# A nanobody against a cystatin domain from Mirini

The surface this nanobody covers combines largely hydrophobic strands, the loops beside them, and a lysine on a helix. It belongs to a cystatin domain-containing protein from Mirini, and the sequence shown may be just one domain of that protein.

Target: MFRFFVLAFALVAATNAINLDAIKPIAGGLMKGTVAQEKLQSVLAQANSDEKVKSIDNVKMQVVAGIRFIVDFTTQEDKQCTAIWVDAPWKNPKIQNVSVSCK

Starting nanobody: QVQLVESGGGLVQAGGSLRLSCAASGRTSSILIVGWFRQAPGKEREFVAAIIWSSGSTYYADSVKGRFTISRDNAKNTVYLQMNSLKPEDTAVYYCAAAVLDPSGEMNGEFSYWGQGTQVTVSS

Here is the predicted structure of the unmutated complex.
Amino acid sequence: MFRFFVLAFALVAATNAINLDAIKPIAGGLMKGTVAQEKLQSVLAQANSDEKVKSIDNVKMQVVAGIRFIVDFTTQEDKQCTAIWVDAPWKNPKIQNVSVSCK
Amino acid sequence: QVQLVESGGGLVQAGGSLRLSCAASGRTSSILIVGWFRQAPGKEREFVAAIIWSSGSTYYADSVKGRFTISRDNAKNTVYLQMNSLKPEDTAVYYCAAAVLDPSGEMNGEFSYWGQGTQVTVSS
């Protein structure tokens, strides 16, 4: 099952001096990313969270033994939450180490 | 954009070996992970092996550990799958796929680019 999500994030890191290391992805480094809202909703369901996603506010990714997602989102009840998980297609289940915290 | 082309599939007797190749072209500097997947008739596509581009770390499905080896040749932008001790149950179309940093500088966390597939048939 393959999805792509067209969300353009303008990274406001275009300054007078561009640090190439701050722009290029590095293994183990954090990067800006995207995630589909329905994907986030399914991750919450796997974690037995009842939260309903209203909007995704920030997505960071990290290449580890898989891809770690760090996703800030707002619920339908206007709570500010963060979900963290690792997508590792060689594992069962493929979504690992889900952590959801709100406040 | 990244294009992936698999090759090296074919017919082989059980116990034999094949080496698959995945040649990458286009924006290859954006590749973060390359994986091999396979799909047998009537079954869902399943993970086989992956290599993390920057570190060279490798990962395998339990069904292929010890028999298959994923590797890469950075000079040729090519990933290989060495398949040894092949079994009839390894018969499938094999796909390579890549997780990449997209042109906007954002990372899509899923495998977004796929090759056309190469058939591997293992006869008993």

Numbering is sequential along each chain and follows no antibody scheme. All structures and binding changes here are computed predictions, not measurements. Each variant is built on and compared with the baseline, the best design so far. Substitutions always refer to the binder.

## Polar and nonpolar contacts of the CDRs

With I33F + E110K, predicted binding is reduced. In the baseline, CDR1's Ile33 rests against target Ile67, and CDR3's Glu110 forms a salt bridge with target Lys39. The variant has no reliable pose. Crowding by phenylalanine or repulsion between lysines could be responsible.

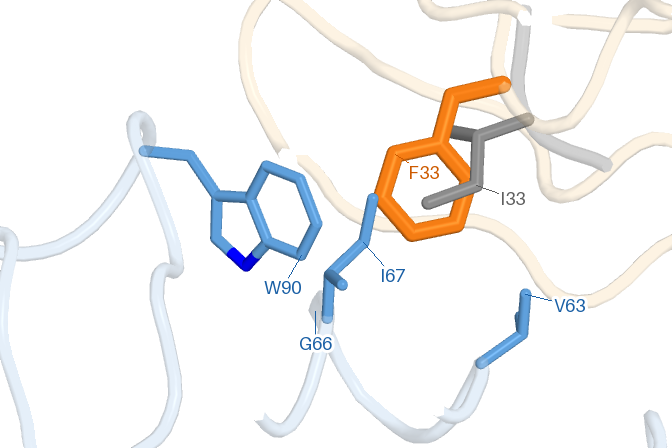
I33F near target Val63, Gly66, Ile67 and Trp90, with the old side chain gray, the new one orange and target residues blue. These views use one predicted model apiece and draw its polar contacts as dashes; a bond that most other predictions lack is treated as absent in the text.

L101E + N108K is predicted to impair binding. Within CDR3, Leu101 lies against target Pro25 and Met31, while Asn108 only grazes target Met61. Both positions gain a charge beside nonpolar groups, a plausible cost, but the variant cannot be placed with confidence.

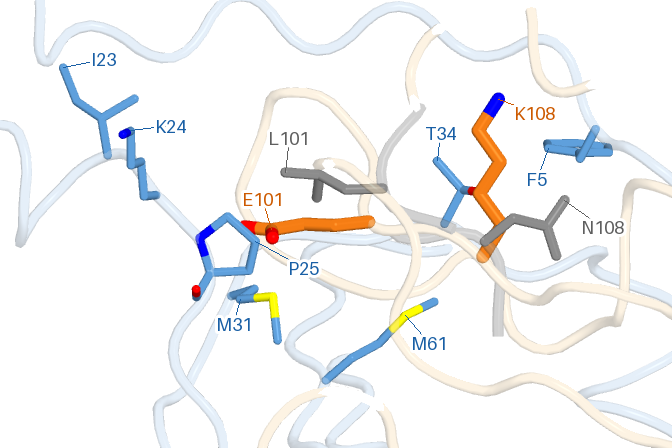
L101E + N108K overlaid on the earlier pose, near target Pro25, Met31, Thr34 and Met61.

N108T leaves predicted binding essentially unchanged. A faint contact with target Met61 gives way to one with Thr34, and binder Glu106 gains a salt bridge to target Lys32. Asparagine seems to contribute little here, though the baseline keeps it.

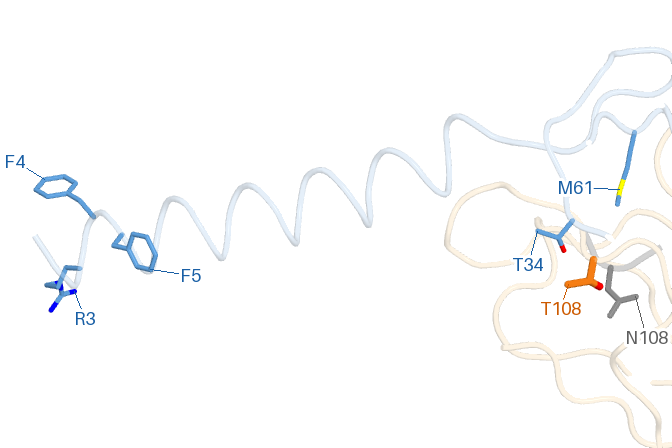
N108T near target Phe5, Thr34 and Met61.

I33T + E106N is predicted to destabilize the complex. Threonine offers target Ile67 less nonpolar surface than isoleucine does, and asparagine removes the negative charge that lies against target Lys32. Either might matter, and no dependable pose emerges to separate them.

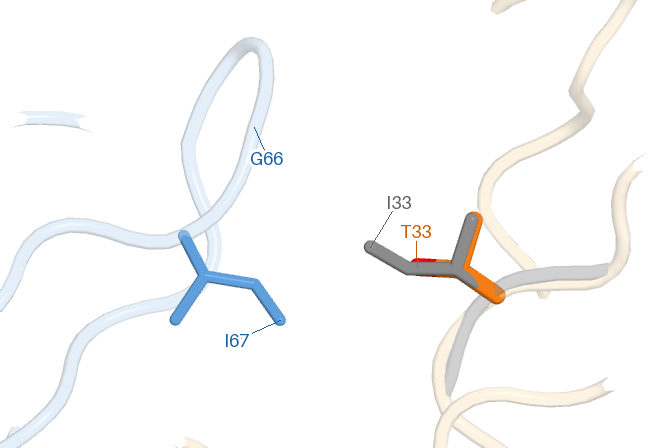
I33T overlaid on the earlier pose, beside target Gly66 and Ile67.

For Y59G + N108Y, predicted binding is again reduced. Glycine removes the CDR2 ring that covers target Ala65 and Trp90, while tyrosine adds bulk at the lightly engaged position 108. The new pose is uncertain, so the cause remains open.

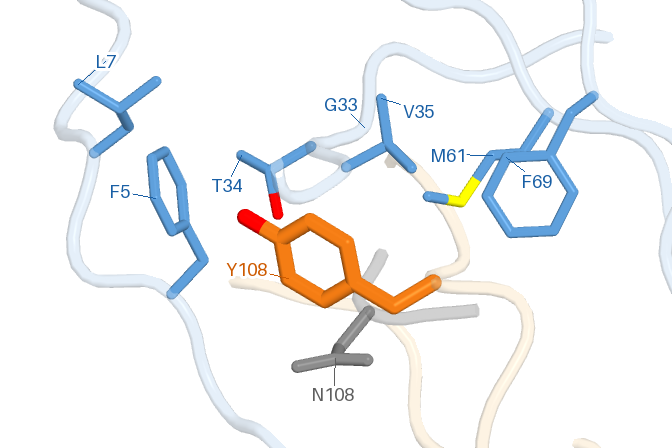
N108Y overlaid on the earlier pose, near target Thr34, Val35, Met61 and Phe69.

## CDR3 across the target's loops and strands

L101W is predicted to improve binding. Tryptophan meets the same target residues as leucine, Pro25 and Met31, and the pose shifts. Its broader ring may cover them better, although the contacts alone do not explain the gain. This variant becomes the baseline.

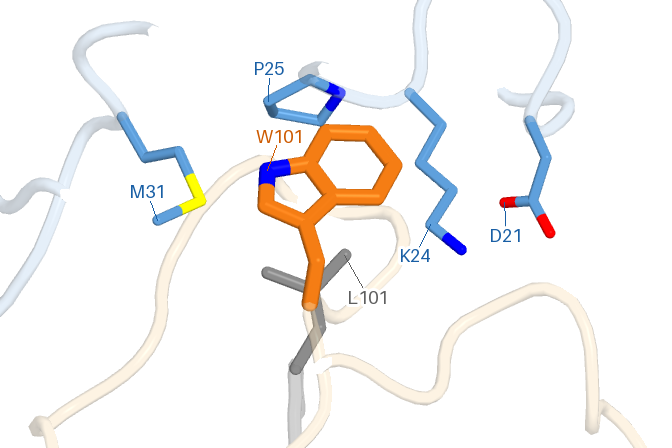
L101W near target Asp21, Lys24, Pro25 and Met31.

A99W + M107V is predicted to stabilize the complex. Ala99 makes no lasting contact, whereas Trp99 reaches target Met61, Ile67, Phe69 and Asp87, plausibly burying a mostly hydrophobic patch. Val107 keeps methionine's contacts with target Met31 and Met61, and its backbone hydrogen bonds to that of Lys32 as well as Thr34. Neither substitution is tested alone, and both carry forward.

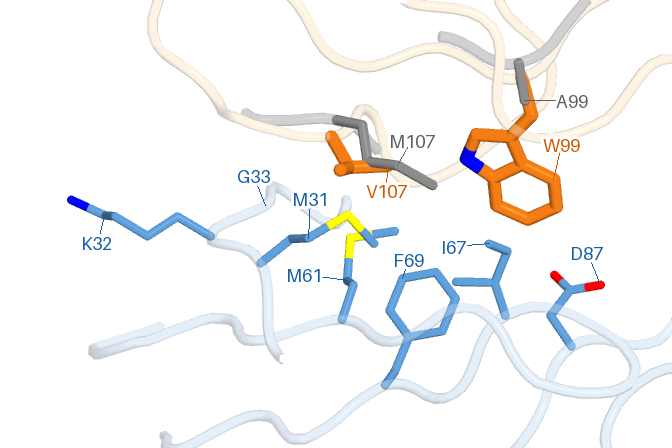
A99W + M107V among target Met31, Lys32, Met61, Ile67, Phe69 and Asp87.

With W101A, predicted binding is reduced. In this baseline Trp101 lies along target Ile23, Lys24 and Pro25. Alanine holds no steady contact and the pose moves, suggesting that the ring helps seat this version of the loop.

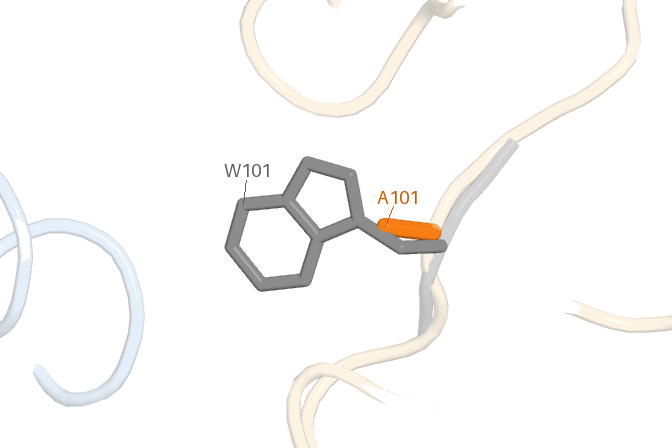
W101A with the old binder overlaid on the new pose, and no target residue near enough to draw.

A50V + V107A is predicted to impair binding. In CDR2, Val50 still meets target Trp90, as alanine does. Ala107, however, loses valine's contacts with target Met31 and Met61 and its backbone hydrogen bonds, and framework Phe47 leaves target Pro89. A lost anchor at 107 is a plausible cause, but Val50 may contribute.

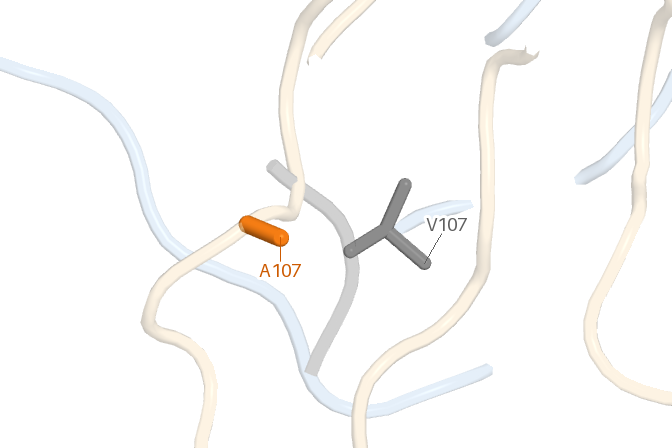
V107A with the old binder overlaid on the new pose, and no target residue within drawing range.

## The Trp90 side and the middle of CDR3

Y59I + N108R is predicted to destabilize the complex greatly. Isoleucine replaces the flat ring against target Ala65 and Trp90, and a long cation replaces the asparagine brushing target Thr34 and Met61. With no trustworthy pose, the loss cannot be assigned to either.

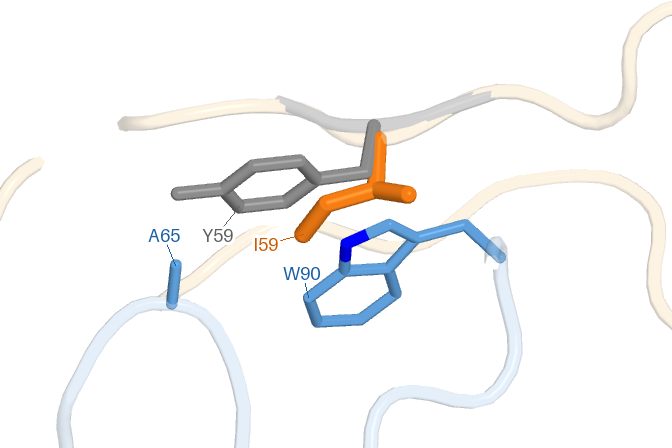
Y59I overlaid on the earlier pose, beside target Ala65 and Trp90.

With V100A + W101A, predicted binding is greatly improved. Position 100 makes no steady target contact before or after. Ala101 gives up tryptophan's packing on target Ile23, Lys24 and Pro25 and merely skims Ala22 and Ile23, while the backbone of binder Val107 gains another hydrogen bond to target Thr34.

Since W101A alone is unfavorable on the same baseline, V100A makes the difference in this pairing. The contacts explain little, but removing a branched side chain may let CDR3 settle differently. Both alanines enter the baseline.

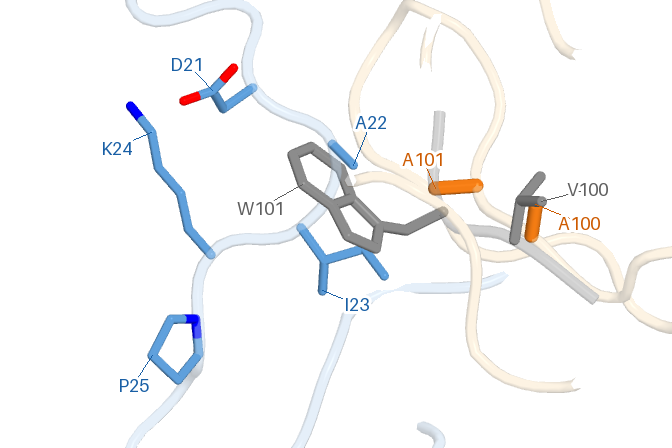
V100A + W101A beside the target stretch from Asp21 to Pro25.

S30A + N108R sharply reduces predicted binding. In CDR1, Ala30 loses serine's light contact with target Ala22 and Ile23. Arg108 brushes target Thr34 and Met61 just as asparagine does, and binder Val107 loses its added hydrogen bond. These small changes hardly account for the drop. Arg108 is common to both large losses so far, which makes it suspect, but it is never tested alone.

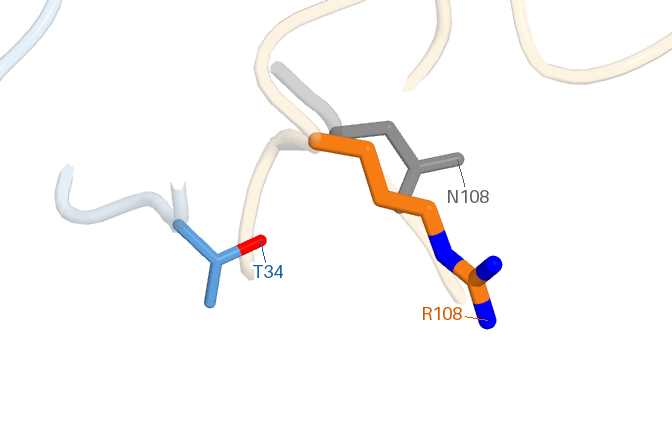
N108R beside target Thr34.

V107I is predicted to impair binding. Isoleucine keeps the contacts with target Met31 and Met61 and the backbone pairing with Lys32 and Thr34, but lacks the added hydrogen bond to Thr34. That a single extra carbon is costly suggests a close fit for valine.

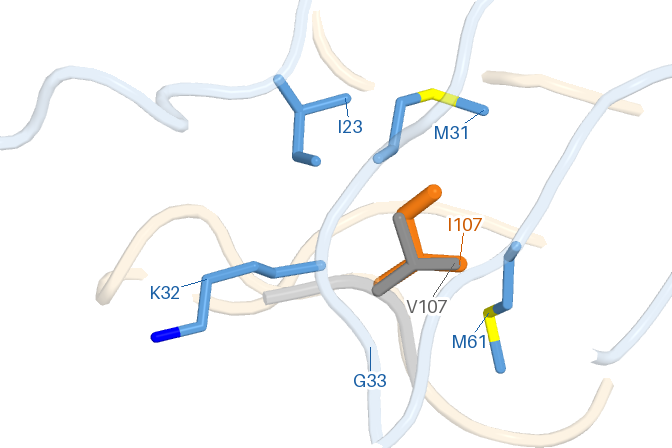
V107I near target Ile23, Met31, Lys32, Gly33 and Met61.

## The CDR1 edge and the central patch

S30N makes no appreciable difference to predicted binding, so the baseline stands. Asparagine settles against target Ile23, which serine only skims. Binder Val107 again loses its added hydrogen bond to target Thr34, so that bond alone probably does not explain the two preceding losses.

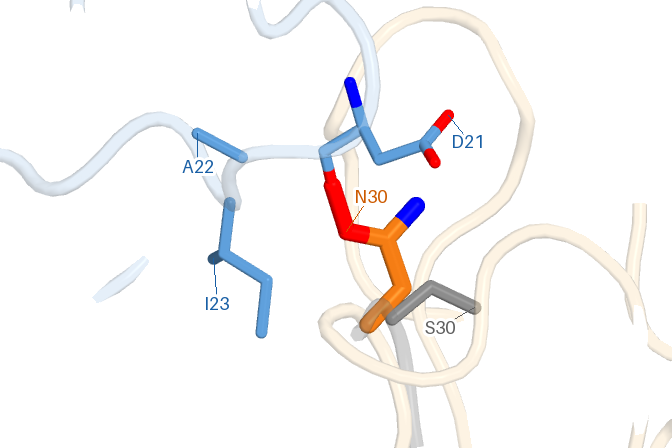
S30N near target Asp21, Ala22 and Ile23.

Under S30V, predicted binding is likewise about unchanged, and serine stays. Valine makes fuller contact, with target Asp21 and Ile23, yet extra packing at this edge appears to add little.

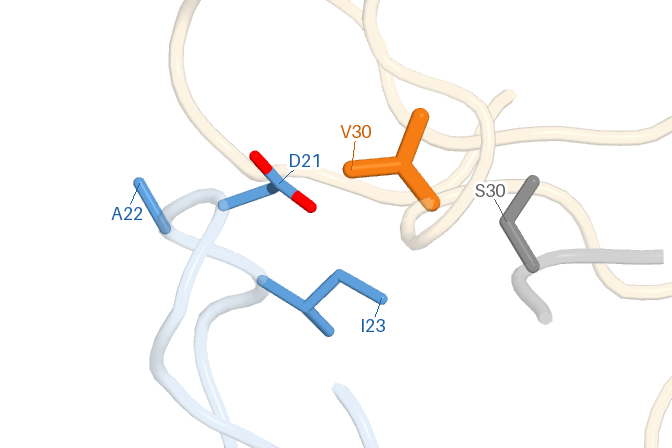
S30V beside target Asp21, Ala22 and Ile23.

S30D + Y59I is predicted to impair binding severely. Asp30 loses serine's light contacts, perhaps repelled by target Asp21. Ile59 still meets target Ala65 and Trp90, but the pose shifts. Binder Ile33 moves from target Ile67 to Val63 and Gly66, and binder Ile52 picks up Val63. Binder Phe47 and Ala50 leave target Pro89 and Trp90, respectively. Tyrosine may help hold this side in register, though the aspartate could share responsibility.

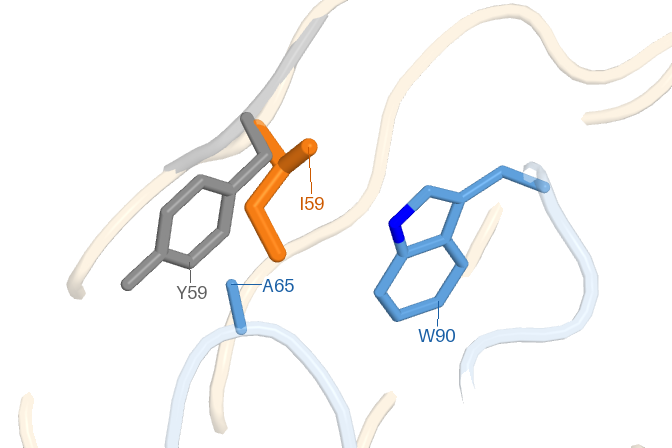
Y59I with the old binder overlaid on the new pose, beside target Ala65 and Trp90.

With W99R + E106G, predicted binding is greatly reduced. Of tryptophan's target partners Ile67, Phe69 and Asp87, arginine keeps only Ile67. Gly106 trades glutamate's contact with target Lys32 for a backbone hydrogen bond to Thr34. The pose shifts, and binder Val107 loses target Met31 and its backbone pairing. Binder Glu110 gains a salt bridge to target Lys39 but also approaches the like-charged Asp87. The new polar contacts seem a poor exchange for the lost packing and pairing.

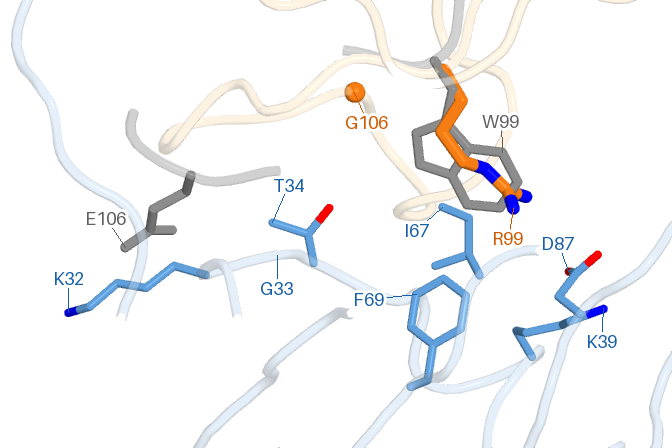
W99R + E106G near target Lys32, Thr34, Lys39, Ile67, Phe69 and Asp87.

## What this surface asks of a binder

The best design carries A99W + V100A + L101A + M107V relative to the start. Its predicted binding is greatly improved, and its interface is modelled with confidence.

Final nanobody: QVQLVESGGGLVQAGGSLRLSCAASGRTSSILIVGWFRQAPGKEREFVAAIIWSSGSTYYADSVKGRFTISRDNAKNTVYLQMNSLKPEDTAVYYCAAWAADPSGEVNGEFSYWGQGTQVTVSS

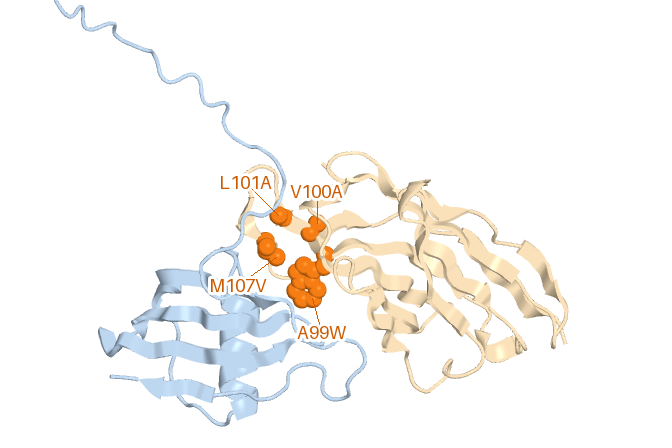
The whole final complex, with the target pale blue, the binder pale orange and the side chains that differ from the start as orange spheres.

The predictions favor a CDR3 that combines hydrophobic packing with backbone hydrogen bonds. A large aromatic residue at 99 covers target Ile67 and Phe69 and reaches Asp87. Valine at 107 fits against target Met31 and Met61 while pairing with the backbone of Lys32 and Thr34. Binder Gly109 also hydrogen bonds to target Thr34 and Lys39, and Glu106 lies against Lys32. Alanines at 100 and 101 are favored together, although alanine at 101 is unfavorable beside Val100.

Around this loop, the predictions favor keeping the nonpolar contacts: binder Leu32 on target Ile23, Met31 and Val63, Ile33 on Ile67, and Phe47, Ala50 and Tyr59 around Trp90. Binder position 30 tolerates asparagine or valine, and 108 tolerates threonine in the starting design.

The predictions disfavor isoleucine at 107. They also argue against shrinking 107, replacing Ile33 or Tyr59, and placing arginine at 99, aspartate at 30, or large or positive residues at 108, though these cautions all come from paired substitutions and are less certain.